Biochemist: The target is a YciI family protein from Actinomadura. Where does the minibinder sit on it?

Structural biologist: Its two helices and their connecting loop lie across several helical stretches of the target and the loops beside them. All structures and outcomes here are computed, not measured, and may not reflect real binding.

Biochemist: The target sequence is MLHLLRLEYTKSEQAAEPHIKDHVAFLDRHHAAGTFLVSGQTVPSEQGGLIIAAGVDRATAEKIAAEDPFVHADVGRYTITTIVPGRTHPDLAGLLALDTP

The starting binder is SSPYTLKRLQSWIDTTKAQIAYVEANPEDFSEEVRQAALKFLKERLAKTERAYEEVKAENAAGGGSEEQQ

This is the structural model for those sequences.
């Protein structure tokens, strides 16, 4: 399964600034573990961010999102959309935890 | 037969092993529940990918040729 973790600022992008270093460290750990495949800011950046996560079930993805320092500081919240990938670029299949050989 | 080459499967094996090594070496970076869930998945992915690698390798040996040969 693939999880789209949509971050929205609950106050403002500027209110999140004091927590950015801890937020980036959180992202870096999960990228190194392979749980996060992509993370980025929206365009425009005030609308928040998006994380593409794989390799865990929905319940674990929720727990990971709750660990974000932005959530602990009440400057961000997540909405999670989970999909079963239907079509996948061949170079990504092994990283997306697909049940294909 | 697998749609993936031995080179692709090896790349995924190497990446998965590196991710397991990172998670095992850094237990303080994750809650124990998240860490165990991630390790369970990575180890299952490694086993599936290694099995796919051996199946493709065996097919190549049995067939006497391969689309993956250069």
């Amino acid at each position: 399964m693939l999880h789209l973790l949509r971050l929205e600022y609950t106050k403002s992008e500027q209110a999140a600034e004091p927590h950015i270093k801890d937020h980036v460290a959180f992202l870096d750990r999960h990228h190194a573990a392979g749980t996060f495949l992509v993370s980025g800011q929206t365009v425009p950046s005030e609308q928040g961010g998006l994380i593409i996560a794989a390799g865990v079930d929905r319940a674990t993805a929720e727990k990971i999102a709750a660990e974000d320092p932005f959530v602990h500081a009440d400057v961000g919240r997540y909405t999670i959309t989970t999909i079963v990938p239907g079509r996948t670029h061949p170079d990504l299949a092994g990283l997306l935890a697909l049940d294909t050989p | 037969s697998s749609p993936y080459t031995l080179k692709r499967l090896q790349s995924w094996i190497d990446t998965t092993k590196a991710q397991i090594a990172y998670v095992e070496a850094n237990p303080e970076d994750f809650s124990e529940e998240v860490r165990q869930a991630a390790l369970k998945f990575l180890k299952e992915r490694l086993a599936k990918t290694e099995r796919a690698y051996e199946e493709v390798k065996a097919e190549n040996a049995a067939g006497g040729g391969s689309e993956e040969q250069q």

Each mutant builds on the parent, the best design so far. How does R8->Y/F30->R change affinity?

Structural biologist: It is predicted to lower it. In the parent, R8 forms a salt bridge with target D91, and loop residue F30 rests against target R29, H30 and A33. An arginine there might repel R29, but the mutant has no reliable pose to confirm that.

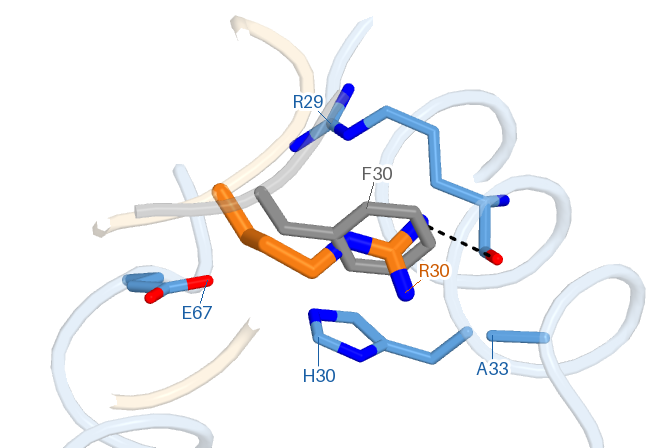
F30->R near target R29, H30 and A33, with the old side chain gray, the new one orange and target residues blue. Throughout, dashed lines are the polar contacts of just the one model drawn; only those that persist from model to model count as bonds in the text.

Biochemist: Is F30->D/F41->R worth synthesizing for tighter binding?

Structural biologist: No, predicted binding is weaker, and the placement is uncertain. Charges replace two aromatic rings, including F41 in the second helix, which covers target G55 and A97. Losing nonpolar contact is a plausible cause.

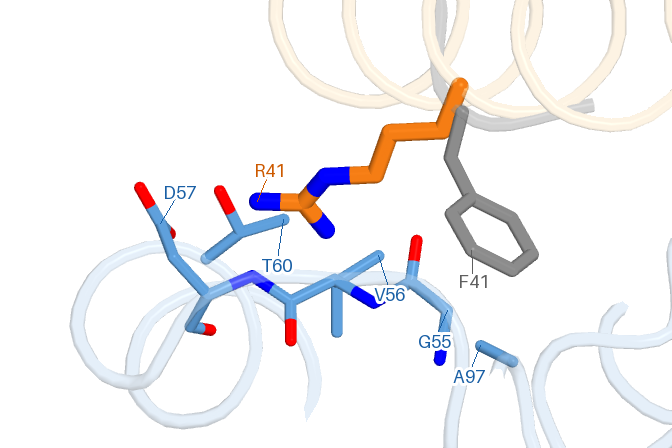
F41->R, laid onto the parent's pose, near target G55, V56, D57 and A97.

Biochemist: Does S31->V/E33->W hold on as well as the parent?

Structural biologist: Less well, in the prediction, with no dependable pose. Binder S31 only grazes target E67, but binder E33 forms a salt bridge with target K63, which tryptophan cannot do.

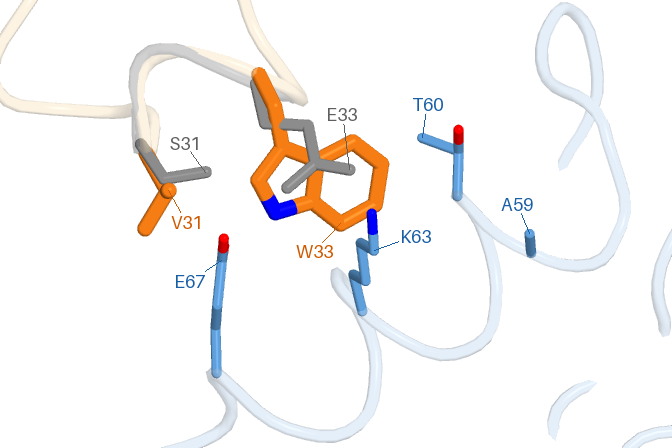
S31->V/E33->W, laid onto the parent's pose, near target T60, K63 and E67.

Biochemist: Is binding lost with W12->N/F41->Y?

Structural biologist: Yes, predicted binding declines. W12, in the first helix, spreads over target D91, A93, G94 and L95, an area asparagine is too small to cover. Without a trustworthy pose, I can't separate that from the hydroxyl added at 41.

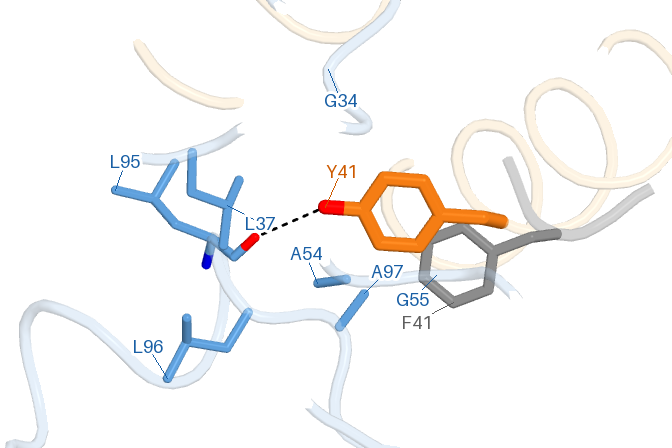
F41->Y near target G55, L95 and A97.

Biochemist: What does Q19->H/D29->G do to affinity?

Structural biologist: It is expected to raise it, so this becomes the parent. H19 keeps the glutamine's contacts with target A33 and G34 and adds a hydrogen bond to the backbone of A32. Binder G29 retains the backbone hydrogen bond to target R29, which needs no side chain, and glycine may ease the turn. Either mutation could be responsible.

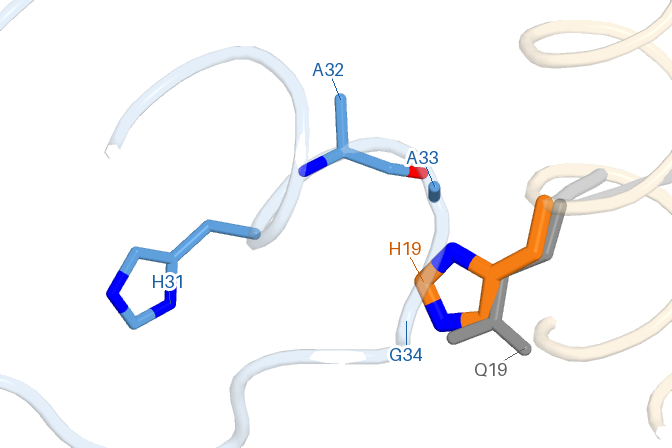
Q19->H beside target A32, A33 and G34.

Biochemist: Would K48->N/E67->D be worth making?

Structural biologist: No, it is predicted to bind worse. Binder K48 gives up a salt bridge with target D99, and the asparagine just brushes T100. Binder Y4 gains target P101, while W12 loses D91. Binder position 67 makes no lasting contact either way, so the lost charge pair is the likelier cause in this parent.

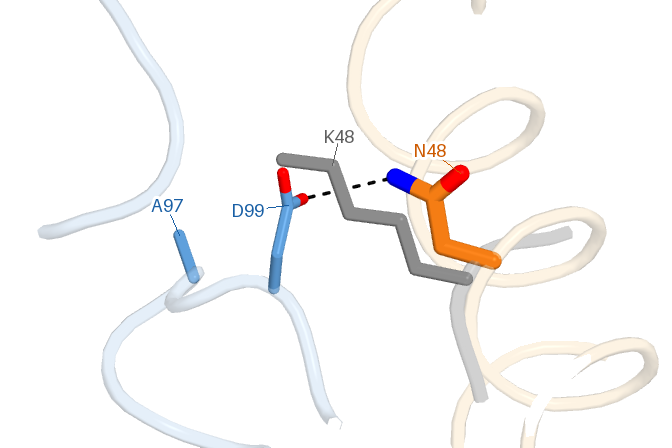
K48->N near target A97 and D99.

Biochemist: Does G29->D/E33->Q/V34->M/L42->D keep its grip?

Structural biologist: No, the predicted grip is far weaker, with no settled pose. The mutations undo the glycine, remove the charge facing target K63, lengthen the side chain against target I64, and put an acid near target A33. I can't apportion the damage.

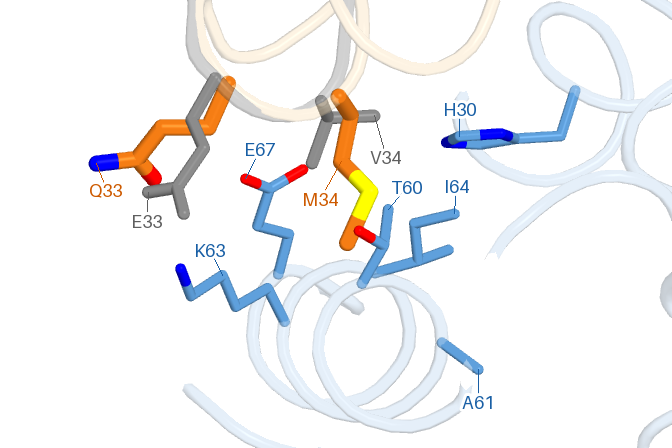
E33->Q/V34->M, laid onto the parent's pose, near target K63, I64 and E67.

Biochemist: Does S11->R/L42->K cost any binding?

Structural biologist: No, binding is predicted to improve, and both mutations carry forward. L42 hardly reached target A33, whereas lysine lies against it and hydrogen bonds to its backbone and to T35. Binder V34 and F41 gain target K63 and D57 respectively, though Y4 and W12 lose some contacts. R11 makes no steady contact, so I infer that the lysine matters more.

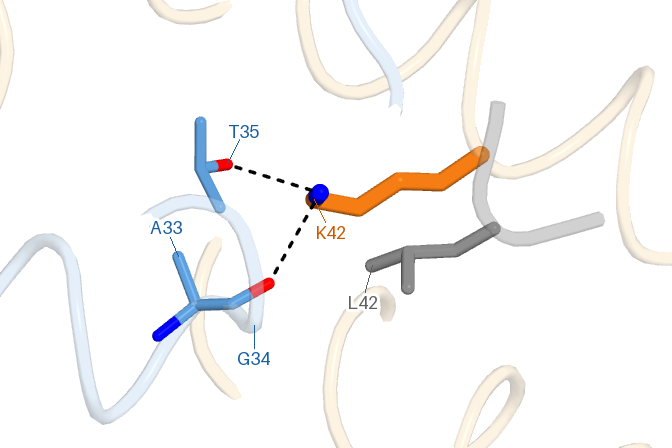
L42->K beside target A33, G34 and T35.

Biochemist: How does L9->E/W12->R affect affinity?

Structural biologist: Predicted affinity falls. R12 gains a salt bridge with target D99 and still touches G94, but loses the tryptophan's packing on L95 and L98. E9 also gives up a faint contact with L98. The charge pair apparently doesn't repay the lost nonpolar surface.

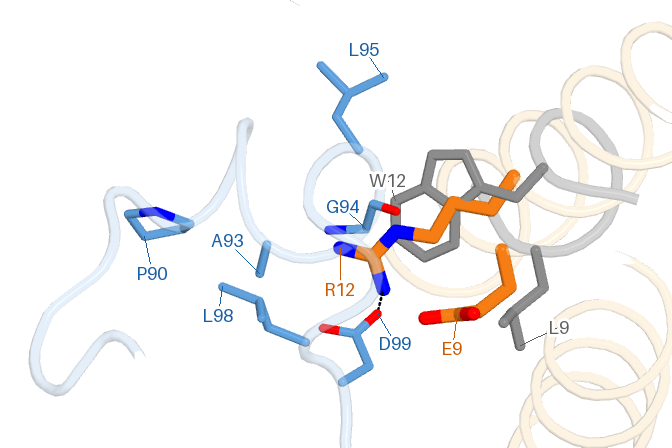
L9->E/W12->R near target G94, L95, L98 and D99.

Biochemist: Is T15->I/R45->N/K48->N/T49->L worth synthesizing?

Structural biologist: Yes, it is predicted to bind more tightly and becomes the parent. I15 newly reaches target L95, L49 takes over the threonine's contact with L98, and N45 rests on A97. Binder Y4 regains target A93, and W12 regains D91 and A93. Gone are R45's salt bridge to target D99 and the hydrogen bonds from R45 and K48 to the target backbone. Better packing around the leucines may outweigh those losses, so K48->N could simply be a passenger.

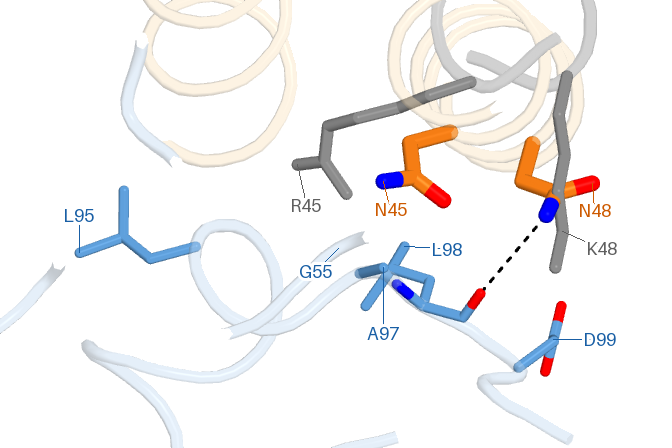
R45->N/K48->N near target L95, A97, L98 and D99.

Biochemist: Does Y22->W/F30->N hold the target as well?

Structural biologist: Less well, as modelled, despite new contacts. W22 adds target R29 to the tyrosine's A32 and A33, binder V34 reaches target E67, and N30 hydrogen bonds to target R29 and H30. But the packing of F30 is gone, and exposed hydrogen bonds, which compete with water, may be a poor substitute.

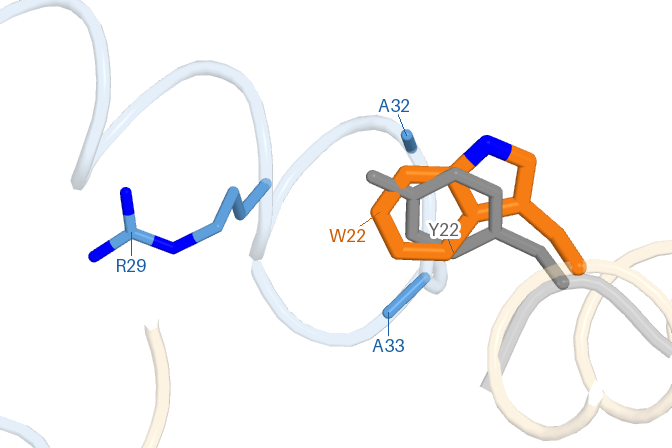
Y22->W beside target R29, A32 and A33.

Biochemist: Is binding lost with Y22->W/K42->F?

Structural biologist: Yes, predicted binding drops sharply, and no convincing pose emerges. Phenylalanine cannot make the lysine's hydrogen bonds to target A33 and T35, and two bulkier rings might crowd that patch.

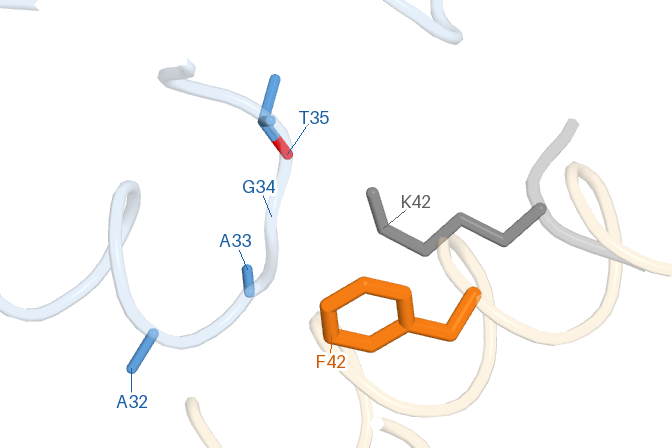
K42->F near target A33, G34 and T35.

Biochemist: How does R8->E/F30->A/E33->K/F41->Y change affinity?

Structural biologist: It is predicted to lower it greatly. Two salt bridges become like-charge pairs, binder E8 with target D91 and binder K33 with target K63. A30 loses most of the ring's contact, while Y41 keeps target G55, V56 and D57. Repulsion and lost packing probably swamp a new backbone hydrogen bond between binder S31 and target E67.

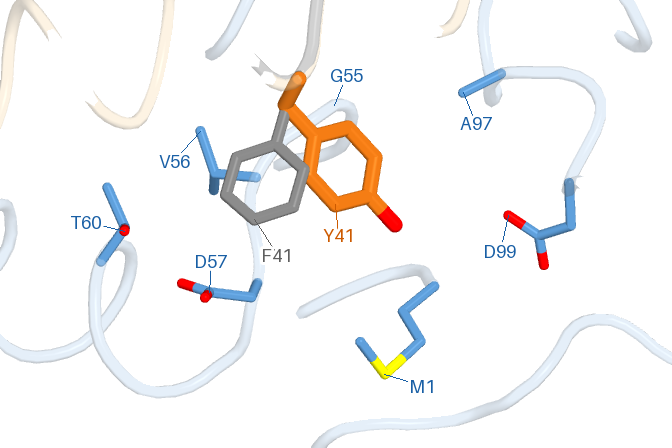
F41->Y beside target G55, V56 and D57.

Biochemist: Is H19->Q/L49->T a candidate for tighter binding?

Structural biologist: No, these reversions are predicted to bind far worse. Q19 touches target A33 and G34 just as histidine does, but T49 no longer holds target L98. Binder Y4 loses L98 too, and W12 loses D91. That points toward position 49, without isolating it.

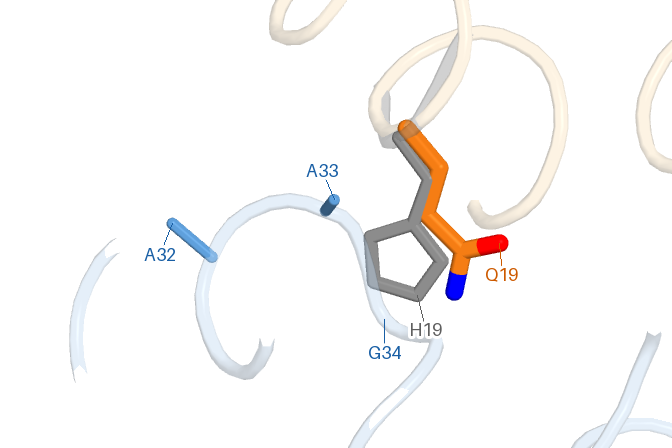
H19->Q beside target A32, A33 and G34.

Biochemist: Does R8->Q/R35->Y hold on as well as the parent?

Structural biologist: Yes, and better in the prediction, so it is the new parent. Q8 gives up the salt bridge with target D91 and only skims it and P90. Binder position 35 has no steady contact before or after. The contacts don't explain the gain, but that salt bridge looks dispensable.

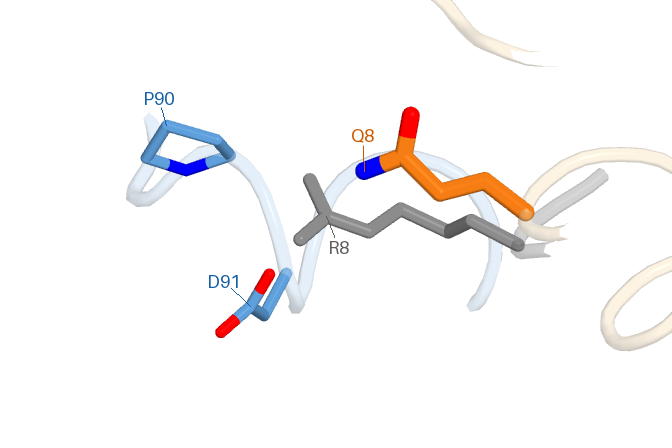
R8->Q near target P90 and D91.

Biochemist: Does binding suffer with H19->R/F41->L?

Structural biologist: Yes, a large decline is predicted. R19 still meets target A33 and G34, and L41 still meets V56 and D57. However, binder Y22 loses target R29, and K42 loses its hydrogen bond to the A33 backbone. The altered shapes may unsettle their neighbors.

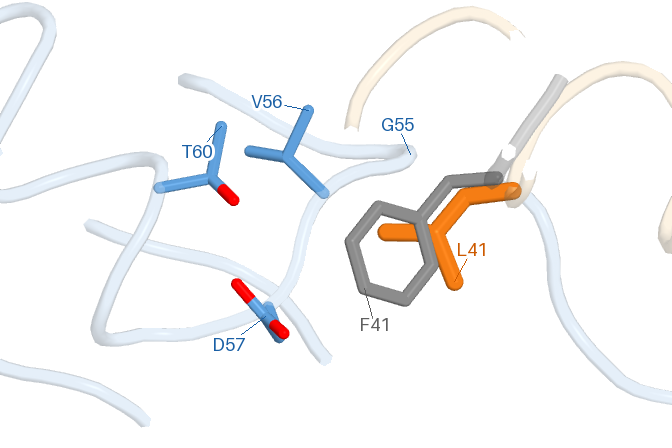
F41->L beside target V56 and D57.

Biochemist: What happens to affinity with Y22->W/V34->F?

Structural biologist: Predicted affinity falls steeply, and the pose is unresolved. Binder Y22 fits against target R29, A32 and A33, and V34 against target K63 and I64. There may be too little room for larger side chains.

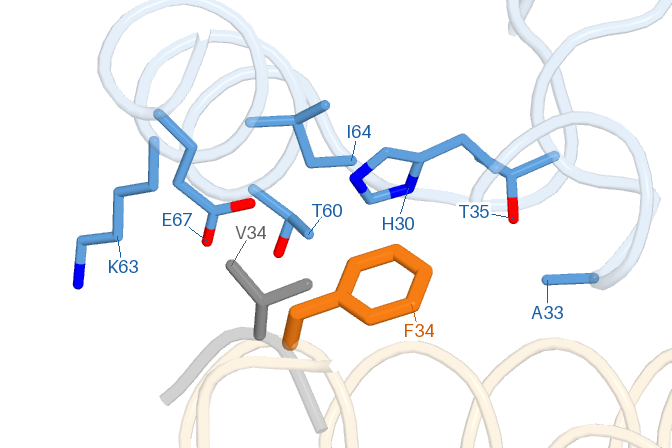
V34->F near target H30, K63 and I64.

Biochemist: Is F41->Y/L49->S worth making?

Structural biologist: No, it is expected to bind far worse. Y41 keeps its packing and adds a hydrogen bond to target D57, but S49 and binder Y4 both lose target L98. As with threonine, a small polar residue at 49 seems to let that end of the interface slip.

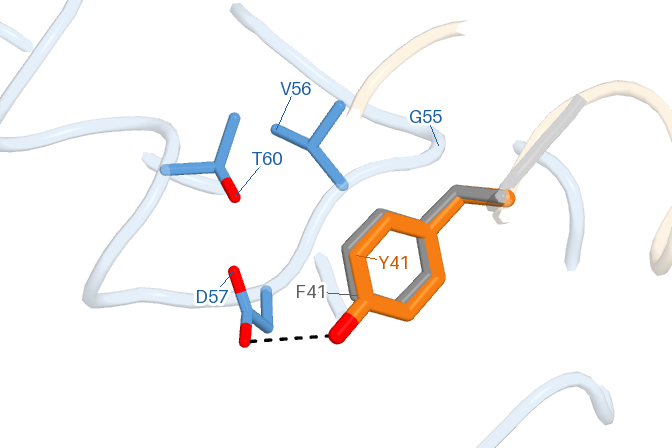
F41->Y beside target V56 and D57.

Biochemist: Which design is best overall?

Structural biologist: The one carrying R8->Q/S11->R/T15->I/Q19->H/D29->G/R35->Y/L42->K/R45->N/K48->N/T49->L. It has a confidently modelled interface and is predicted to bind far better than the start.

Its sequence is SSPYTLKQLQRWIDITKAHIAYVEANPEGFSEEVYQAALKFKKENLANLERAYEEVKAENAAGGGSEEQQ

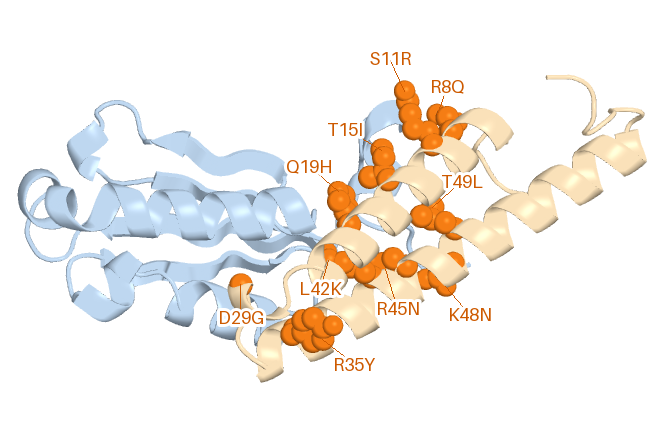
The final complex, target pale blue and binder pale orange, with side chains that differ from the start as orange spheres.

Biochemist: So what does this target want from a binder?

Structural biologist: The predictions favor nonpolar cover for target A93 to L98, from binder Y4, W12, I15 and L49. Around target R29 to G34, they favor the rings of H19, Y22 and F30, with glycine at 29 in the turn and K42 donating hydrogen bonds to target A33 and T35. The second helix does best with acidic E33 facing target K63, compact V34 on I64, and F41 over V56 and D57.

They disfavor like charges facing target D91 or K63, small polar residues at binder 49, extra bulk at 22 or 34, and trading the rings at 12 or 30 for polar contacts. No replacement for F41 appears in an improved mutant either. Since the mutations always come in groups, each of these preferences is an inference.